Client: How does an antibody grip a site where two cysteines and a histidine sit among polar and charged side chains? My target is an HMA domain-containing protein from Pseudomonadota.

Target: MQLSVDDMTCQHCARAITEAVREADPAASVIVDVGAQCVTVAADVSSGVIVTTISDAGYTAVIRAG

Starting Fv: VH: EVKLVESGGGLVQPGGSLKLSCAASGITFSSYLMSWVRQTPEKRLEWVAYISPSGSMQYYPDTVKGRFTISRDNAKNSLYLQMSSLRSEDTAMYYCARIERFGPGSFGFDVWGAGTTVTVSS VL: DIQMTQSPSSLSASLGGKVTITCKASQDIGKHLAWYQHKPGKGPRLLIQYANTLMPDIPSRFTGSGSGRDYSFSISNLEPEDIAIYYCLQALSDFTFGGGTQLEIK

Predicted structure:
């Protein structure tokens, strides 16, 4: 799934989001593009869990279509 | 009152090893990114390492990668820096620092200790 | 890697005066820039974050400005307690400090 994260503005944000997702699902694949403000996640947990996890880390994630 | 206290500095020969400690009080230590930053004799400040709140992720500049290891023990409110293969250019005052996130996603070192001195000399 | 060029390396100024220090980044850092004060025997003190936002309890005579690659820091109404080394820090990718500016008051 792809997520827009408009408040991810630096590499430290990307690192924090990656850690949060991996704590929720240690087997998750996480690809972060800071310039595009986009996070791509392949995980066993639901998209709702991923959005909540990123919100708990202090970032606002919006699921992209597709 | 947030307080960070470094220890473990000293004199060591090139190629040697040293482990620094930082004791934190007055904060929920496990909630924060923590870092080591050093000041060289030339008065340059250099970021050395930082570690995620859980300790699961560690980050280093190329200058120390593979030689230094940052770690933490959240039950003891303690941060560590294991230094190996030390070189004369590692001579510095080493500071423990807390990383804080400021809106809008800006990061910085907002609390610092007073430092501990490492001297690498033959 | 992002390089930070801080100027000047040293300054001498009179009490009550004003000084300005600049930092230039090797690339656009999107205001991910902070200013620090460092006095002997203590850890550095964060003065300004996000280029121009004063930290709590920092006097308004400290100011920051800039965007893109070019940033400035000023101290007005200089006081003896302002004797220190000042550093900029970029925090867009990893962390890089400027080379520092020693401020002296004559």
């Amino acid at each position: 799934m792809q997520l827009s994260v408009d408040d991810m503005t630096c590499q430290h944000c990307a690192r924090a989001i990656t850690e949060a997702v991996r704590e929720a699902d240690p087997a998750a694949s996480v690809i972060v593009d800071v310039g595009a403000q986009c996070v791509t996640v392949a995980a066993d947990v639901s998209s709702g869990v991923i959005v909540t996890t990123i919100s708990d880390a202090g970032y606002t994630a919006v699921i992209r279509a597709g | 009152e947030v307080k960070l206290v470094e220890s473990g500095g000293g004199l060591v020969q090139p190629g040697g090893s040293l482990k620094l400690s930082c004791a934190a009080s007055g904060i929920t230590f496990s909630s924060y990114l923590m870092s080591w930053v050093r000041q060289t004799p030339e008065k340059r400040l250099e970021w050395v390492a930082y570690i995620s709140p859980s300790g699961s992720m560690q980050y280093y500049p190329d200058t120390v990668k593979g030689r230094f290891t940052i770690s933490r023990d959240n039950a003891k409110n303690s941060l560590y820096l294991q230094m190996s293969s030390l070189r004369s250019e590692d001579t510095a005052m080493y500071y423990c620092a807390r990383i804080e996130r400021f809106g809008p996603g800006s990061f910085g070192f907002d609390v610092w200790g007073a430092g501990t001195t490492v001297t690498v000399s033959s | 890697d992002i390089q930070m060029t801080q100027s000047p390396s040293s300054l001498s100024a009179s009490l009550g005066g004003k000084v300005t220090i600049t930092c230039k980044a090797s690339q656009d850092i999107g205001k991910h820039l902070a200013w620090y004060q460092h006095k002997p025997g203590k850890g550095p003190r964060l003065l300004i974050q996000y280029a121009n936002t004063l930290m709590p309890d920092i006097p308004s005579r400290f100011t920051g400005s800039g965007s893109g690659r070019d940033y400035s820091f000023s101290i007005s109404n200089l006081e003896p307690e302002d004797i220190a080394i000042y550093y900029c820090l970029q925090a867009l990718s990893d962390f890089t400090f400027g080379g520092g500016t020693q401020l002296e008051i004559k």

Consultant: It needs both nonpolar packing and well-placed polar partners. All structures and binding effects here come from computed models, not measurements. Numbering is sequential along each chain, and the best design so far is the reference.

Client: What about heavy-chain proline 104 to glycine, in CDR-H3? The proline backbone hydrogen-bonds to target Thr9.

Consultant: Predicted affinity increases, and this becomes the reference. Gly104 has no consistent target contact, so contacts do not explain the gain; the loop may simply settle more easily.

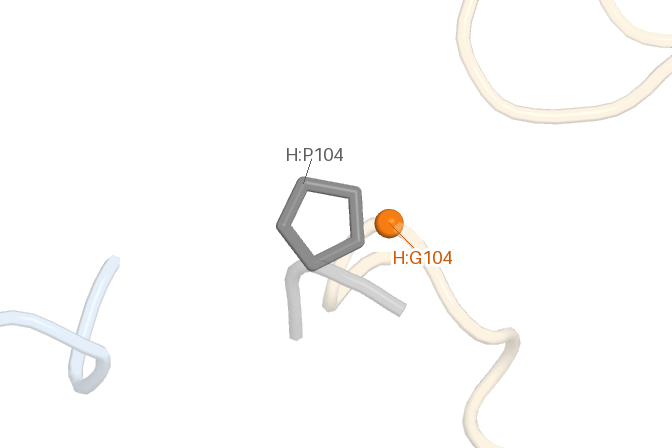
Heavy-chain proline 104 to glycine, with the old residue gray and the new orange; target residues, blue in close-ups, are too distant to appear. Throughout, dashed lines are the polar contacts of just the one model drawn; some don't hold up in repeat predictions, and the text doesn't count them.

Client: Suppose we combine heavy-chain serine 56 to methionine and phenylalanine 107 to isoleucine with light-chain aspartate 94 to glycine and phenylalanine 95 to tyrosine. Ser56, in CDR-H2, hydrogen-bonds to target Glu19, and Phe107, in CDR-H3, covers target Cys10 and His12. In CDR-L3, Asp94 pairs with target Arg15 and Phe95 touches target His12.

Consultant: That scores far below the reference, with no reliable binding arrangement. Lost packing or charge pairing could be responsible, but the four effects cannot be separated.

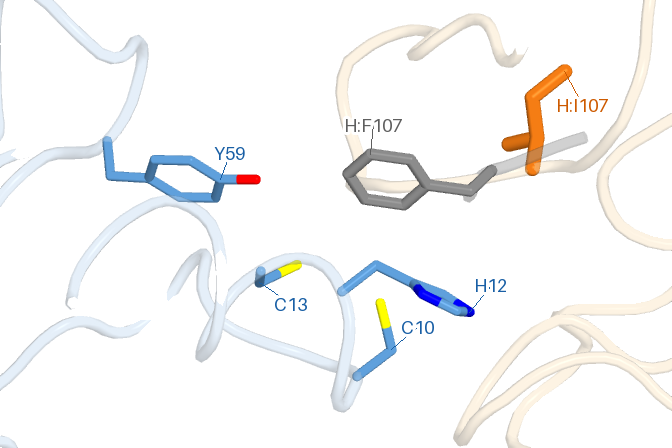
Heavy-chain phenylalanine 107 to isoleucine, overlaid on the earlier pose beside target Cys10, His12 and Cys13.

Client: And light-chain phenylalanine 95 to leucine alone, replacing the ring against target His12?

Consultant: Predicted affinity decreases sharply, and the complex becomes uncertain. Leucine is also hydrophobic, which suggests that the histidine needs a flat ring against it.

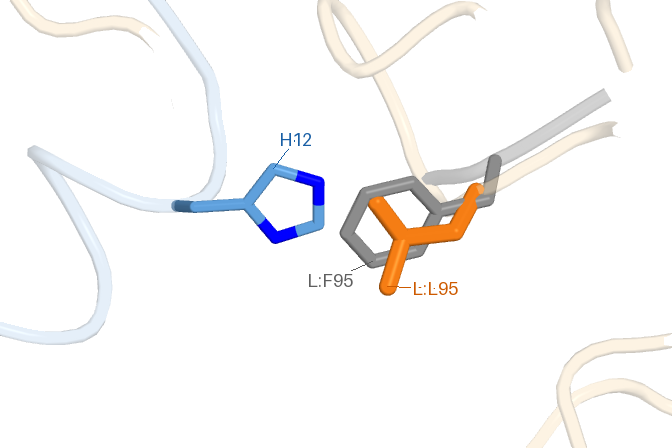
Light-chain phenylalanine 95 to leucine, beside target His12.

Client: What if that substitution joins light-chain leucine 92 to aspartate, plus heavy-chain tyrosine 59 to tryptophan and phenylalanine 107 to isoleucine? Leu92 rests on target Cys10 and bonds to Gln11 backbone to backbone; heavy-chain Tyr59 lies against target Arg15.

Consultant: The set is predicted to diminish binding greatly, leaving no dependable pose. It may strip nonpolar cover from target Cys10 and His12, although Leu95 alone already causes a large loss.

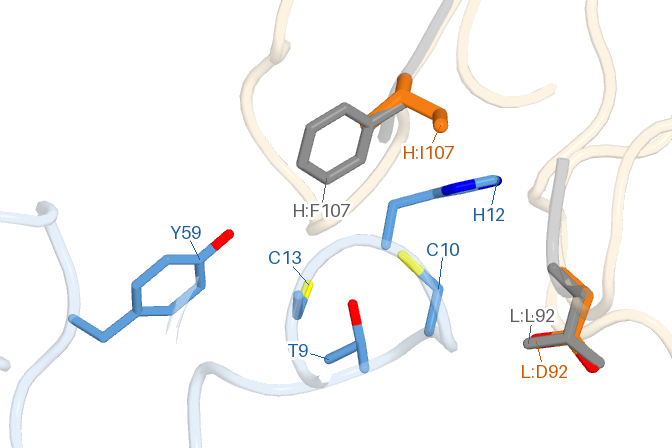
Heavy-chain phenylalanine 107 to isoleucine and light-chain leucine 92 to aspartate, overlaid on the earlier pose near target Cys10 and His12.

Client: Heavy-chain Gly105, in CDR-H3, only grazes target Thr9 and Cys13. What does glycine 105 to serine do?

Consultant: Predicted affinity is about unchanged, so the reference stays. Serine hydrogen-bonds to the backbone of target Asp7, perhaps only repaying the cost of displacing water.

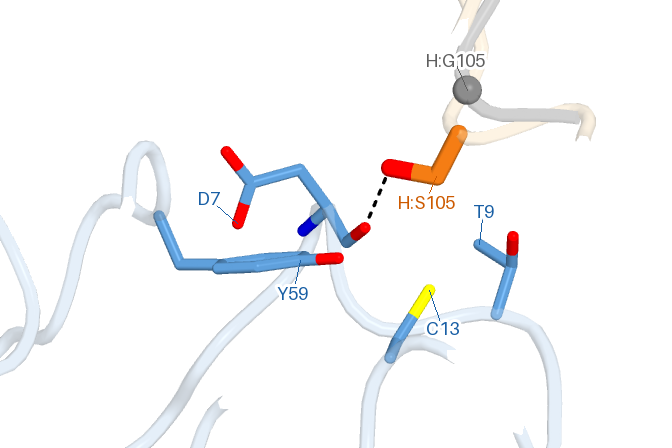
Heavy-chain glycine 105 to serine, with target Asp7, Thr9 and Cys13.

Client: How about heavy-chain serine 56 to histidine, at the hydrogen bond to target Glu19?

Consultant: It scores about level with the reference and is not kept. Histidine merely brushes Glu19, so the serine's bond seems dispensable.

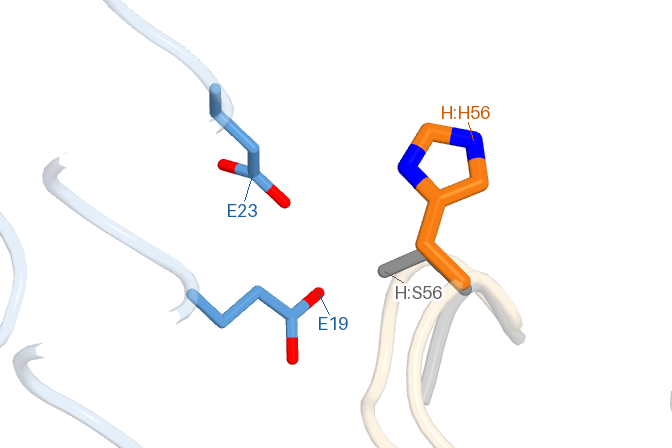
Heavy-chain serine 56 to histidine, near target Glu19 and Glu23.

Client: And light-chain alanine 91 to serine, in CDR-L3? Its backbone hydrogen-bonds to target His12.

Consultant: This is predicted to boost binding and is carried forward. The same backbone bond remains, so no new contact explains it; the hydroxyl might steady the loop.

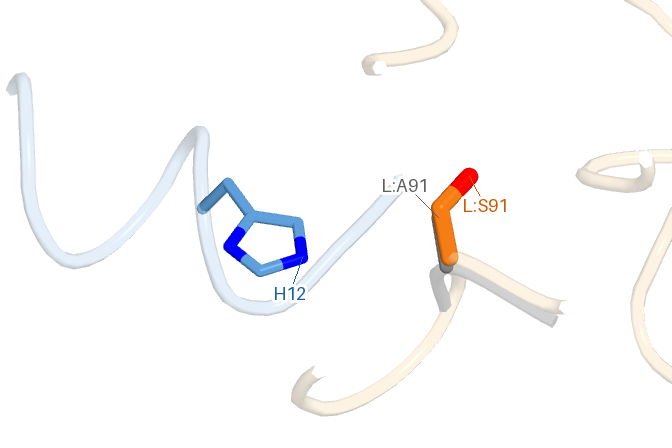
Light-chain alanine 91 to serine, beside target His12.

Client: Light-chain Asp94 has backbone bonds to target Gln11 and His12, besides its salt bridge to Arg15. What about aspartate 94 to serine?

Consultant: Predicted affinity decreases steeply, and the antibody cannot be placed with confidence. Serine retains the backbone groups, making the missing negative charge a likely cause.

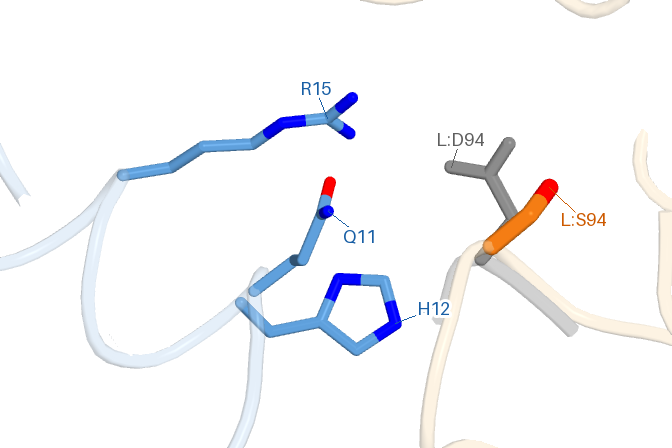
Light-chain aspartate 94 to serine, with target Gln11, His12 and Arg15.

Client: Consider heavy-chain tyrosine 50 to arginine, in CDR-H2. The tyrosine leans on target His12 and hydrogen-bonds to it and to Arg15.

Consultant: The design scores far below the reference, with no trustworthy pose. Arginine removes the ring and probably puts positive charge beside target Arg15.

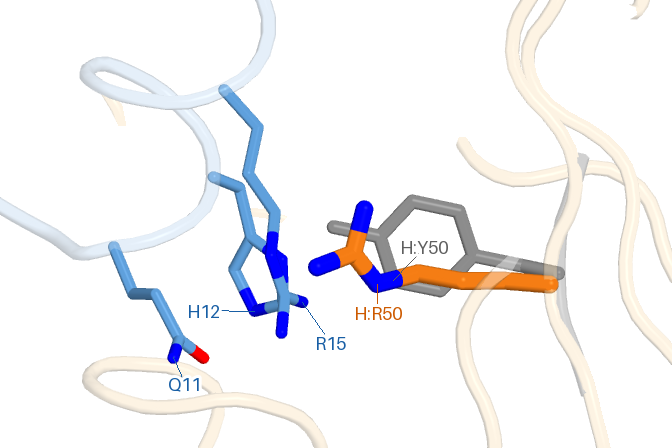
Heavy-chain tyrosine 50 to arginine, overlaid on the earlier pose near target His12 and Arg15.

Client: What about heavy-chain phenylalanine 107 to aspartate, over target Cys10 and His12?

Consultant: A large decrease in predicted affinity follows, and the docking is unresolved. A small, charged group is presumably a poor cover for this patch.

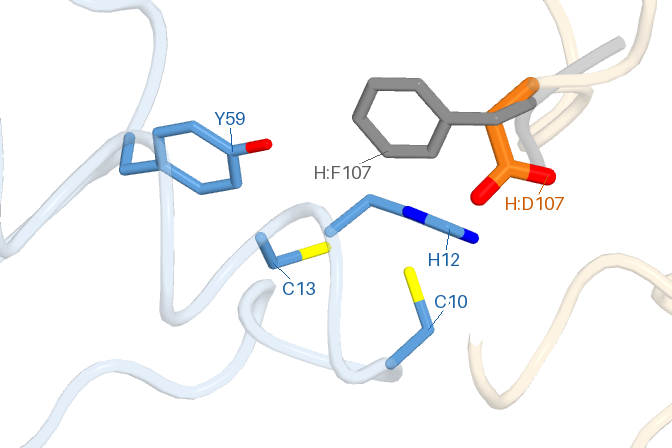
Heavy-chain phenylalanine 107 to aspartate, overlaid on the earlier pose near target Cys10, His12 and Cys13.

Client: Take heavy-chain tyrosine 50 to tryptophan, serine 52 to alanine and serine 54 to lysine, with light-chain aspartate 94 to arginine. Both serines hydrogen-bond to target Glu19; the other two engage target His12 and Arg15.

Consultant: Together they are predicted to diminish binding severely, and no convincing complex emerges. Reversing the charge opposite Arg15 is a plausible cause, though not isolated here.

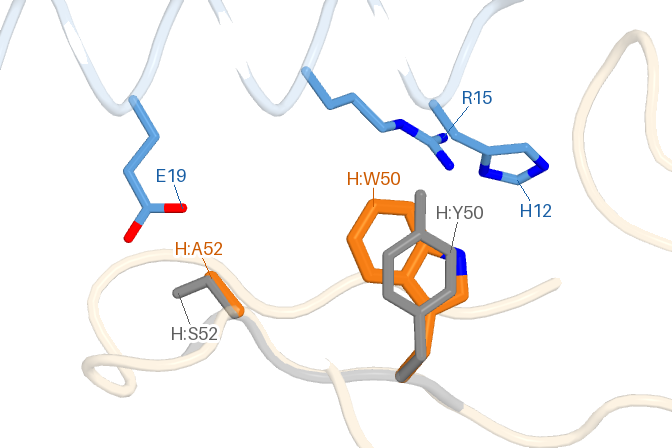
Heavy-chain tyrosine 50 to tryptophan and serine 52 to alanine, overlaid on the earlier pose with target His12, Arg15 and Glu19.

Client: What of heavy-chain serine 52 to tyrosine, serine 54 to glycine and arginine 101 to serine, with light-chain aspartate 94 to glutamate? Beyond those Glu19 and Arg15 partners, this changes Arg101, which touches target Tyr59 and bonds to the target backbone at Asp7 and Gly58.

Consultant: It scores far below the reference, its pose uncertain. Glutamate keeps the charge, so its extra length, crowding at 52 or lost hydrogen bonds might be responsible.

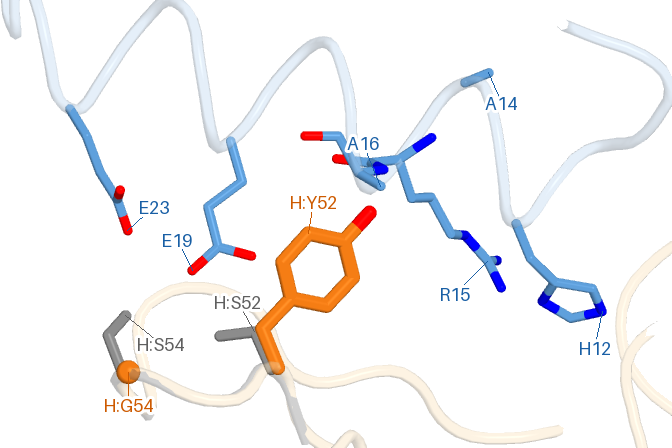
Heavy-chain serine 52 to tyrosine and serine 54 to glycine, overlaid on the earlier pose near target Arg15, Glu19 and Glu23.

Client: And heavy-chain tyrosine 59 to glutamine and phenylalanine 107 to valine, with light-chain aspartate 94 to threonine and phenylalanine 95 to histidine? These surround target Cys10, Gln11, His12 and Arg15.

Consultant: Predicted affinity decreases greatly, with no reliable contacts to read. Changing three packing residues and the salt bridge probably removes too much support.

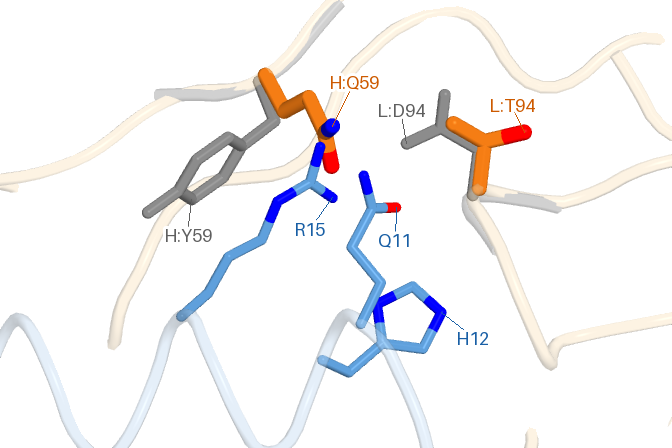
Heavy-chain tyrosine 59 to glutamine and light-chain aspartate 94 to threonine, overlaid on the earlier pose with target Gln11, His12 and Arg15.

Client: Suppose we make heavy-chain serine 56 to histidine, methionine 57 to aspartate, glutamate 100 to lysine and glycine 105 to serine. Ser56 and Met57 contact target Glu19, Glu100 has no regular target partner, and Gly105 skims target Thr9 and Cys13.

Consultant: This scores above the reference and replaces it. Ser105 bonds to target Thr9 and the Asp7 backbone. Heavy-chain Arg101 trades its bond to that backbone for a salt bridge with Asp7, and light-chain His32 gains a bond to Thr9. His56 and Lys100 make no lasting target contact, while Asp57 rests against Glu19 despite their like charges. The richer polar network may help, but His56 and Ser105 were each neutral alone, and no single substitution earns the credit.

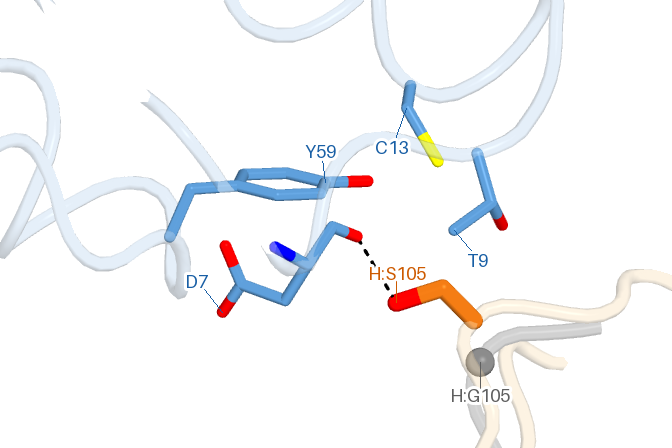
Heavy-chain glycine 105 to serine, with target Asp7, Thr9, Cys13 and Tyr59.

Client: What about heavy-chain serine 54 to asparagine, glycine 103 to glutamate, glycine 104 to histidine and phenylalanine 109 to methionine? Gly104 now brushes target Thr9; the others have no consistent target contact.

Consultant: Predicted affinity increases, and all four are kept. Asn54 hydrogen-bonds to target Glu23, and the His104 backbone takes over the Thr9 bond from Ser105. Glu103 and Met109 find no steady target partner, and heavy-chain Asp57 now lies near Glu23 too. Asparagine's longer reach may contribute, but its effect is not isolated.

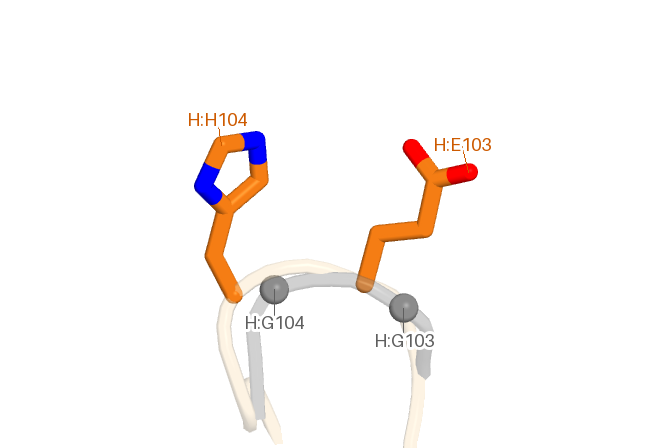
Heavy-chain glycine 104 to histidine and glycine 103 to glutamate, with no target residue near enough to draw.

Client: With heavy-chain Asp57 beside target Glu19 and Glu23, what does aspartate 57 to lysine do?

Consultant: It is predicted to diminish binding sharply, and the pose becomes unreliable. Those acidic neighbours would suggest the opposite and do not explain it. Repulsion from nearby target Arg22 is one possibility.

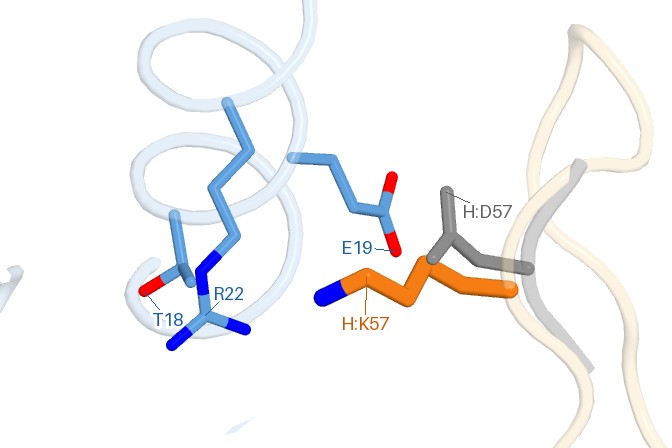
Heavy-chain aspartate 57 to lysine, overlaid on the earlier pose with target Thr18, Glu19 and Arg22.

Client: And heavy-chain aspartate 57 to tryptophan, by the same glutamates?

Consultant: Predicted affinity holds about steady, so Asp57 stays. Tryptophan lies against target Glu19 and Arg22 and hydrogen-bonds to Glu23. Apparently this position does not require a negative charge.

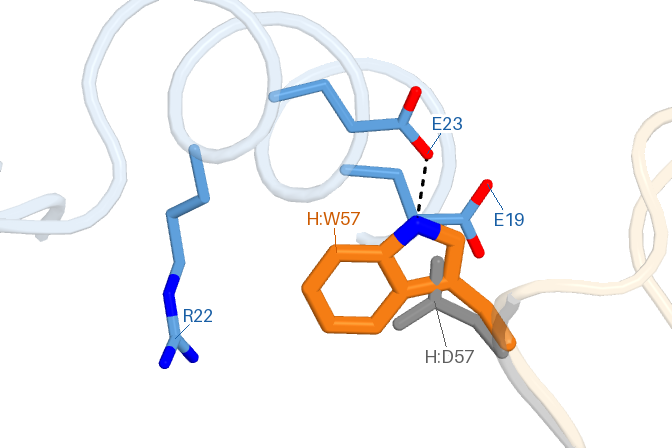
Heavy-chain aspartate 57 to tryptophan, with target Glu19, Arg22 and Glu23.

Client: Which design is best overall?

Consultant: The one with light-chain Ser91 and heavy-chain Asn54, His56, Asp57, Lys100, Glu103, His104, Ser105 and Met109. It scores far above the start, with a confidently predicted interface.

Final Fv: VH: EVKLVESGGGLVQPGGSLKLSCAASGITFSSYLMSWVRQTPEKRLEWVAYISPNGHDQYYPDTVKGRFTISRDNAKNSLYLQMSSLRSEDTAMYYCARIKRFEHSSFGMDVWGAGTTVTVSS VL: DIQMTQSPSSLSASLGGKVTITCKASQDIGKHLAWYQHKPGKGPRLLIQYANTLMPDIPSRFTGSGSGRDYSFSISNLEPEDIAIYYCLQSLSDFTFGGGTQLEIK

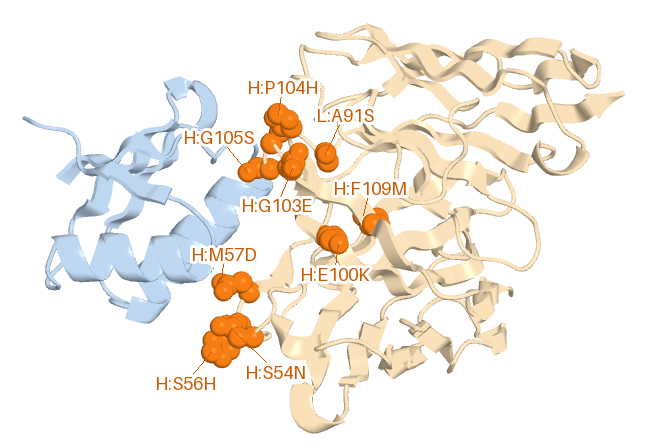
The final complex, with the target pale blue, the binder pale orange and side chains changed from the start as orange spheres.

Client: So what does this target want?

Consultant: The predictions favor aromatic rings around target His12: heavy-chain Tyr50, light-chain Phe95 and heavy-chain Phe107, which also covers both cysteines. They also favor light-chain Asp94 opposite target Arg15. Light-chain Leu92 and heavy-chain Tyr59 and Arg101 add contacts, though none is tested alone.

Predicted gains come around that core, from a small hydroxyl at light-chain 91, from replacing heavy-chain Pro104, and from combinations that add polar contacts to target Asp7, Thr9 and Glu23. The models argue against charges at heavy-chain 50 or 107, leucine at light-chain 95, losing the acid at light-chain 94, and lysine at heavy-chain 57, however inviting the nearby glutamates look.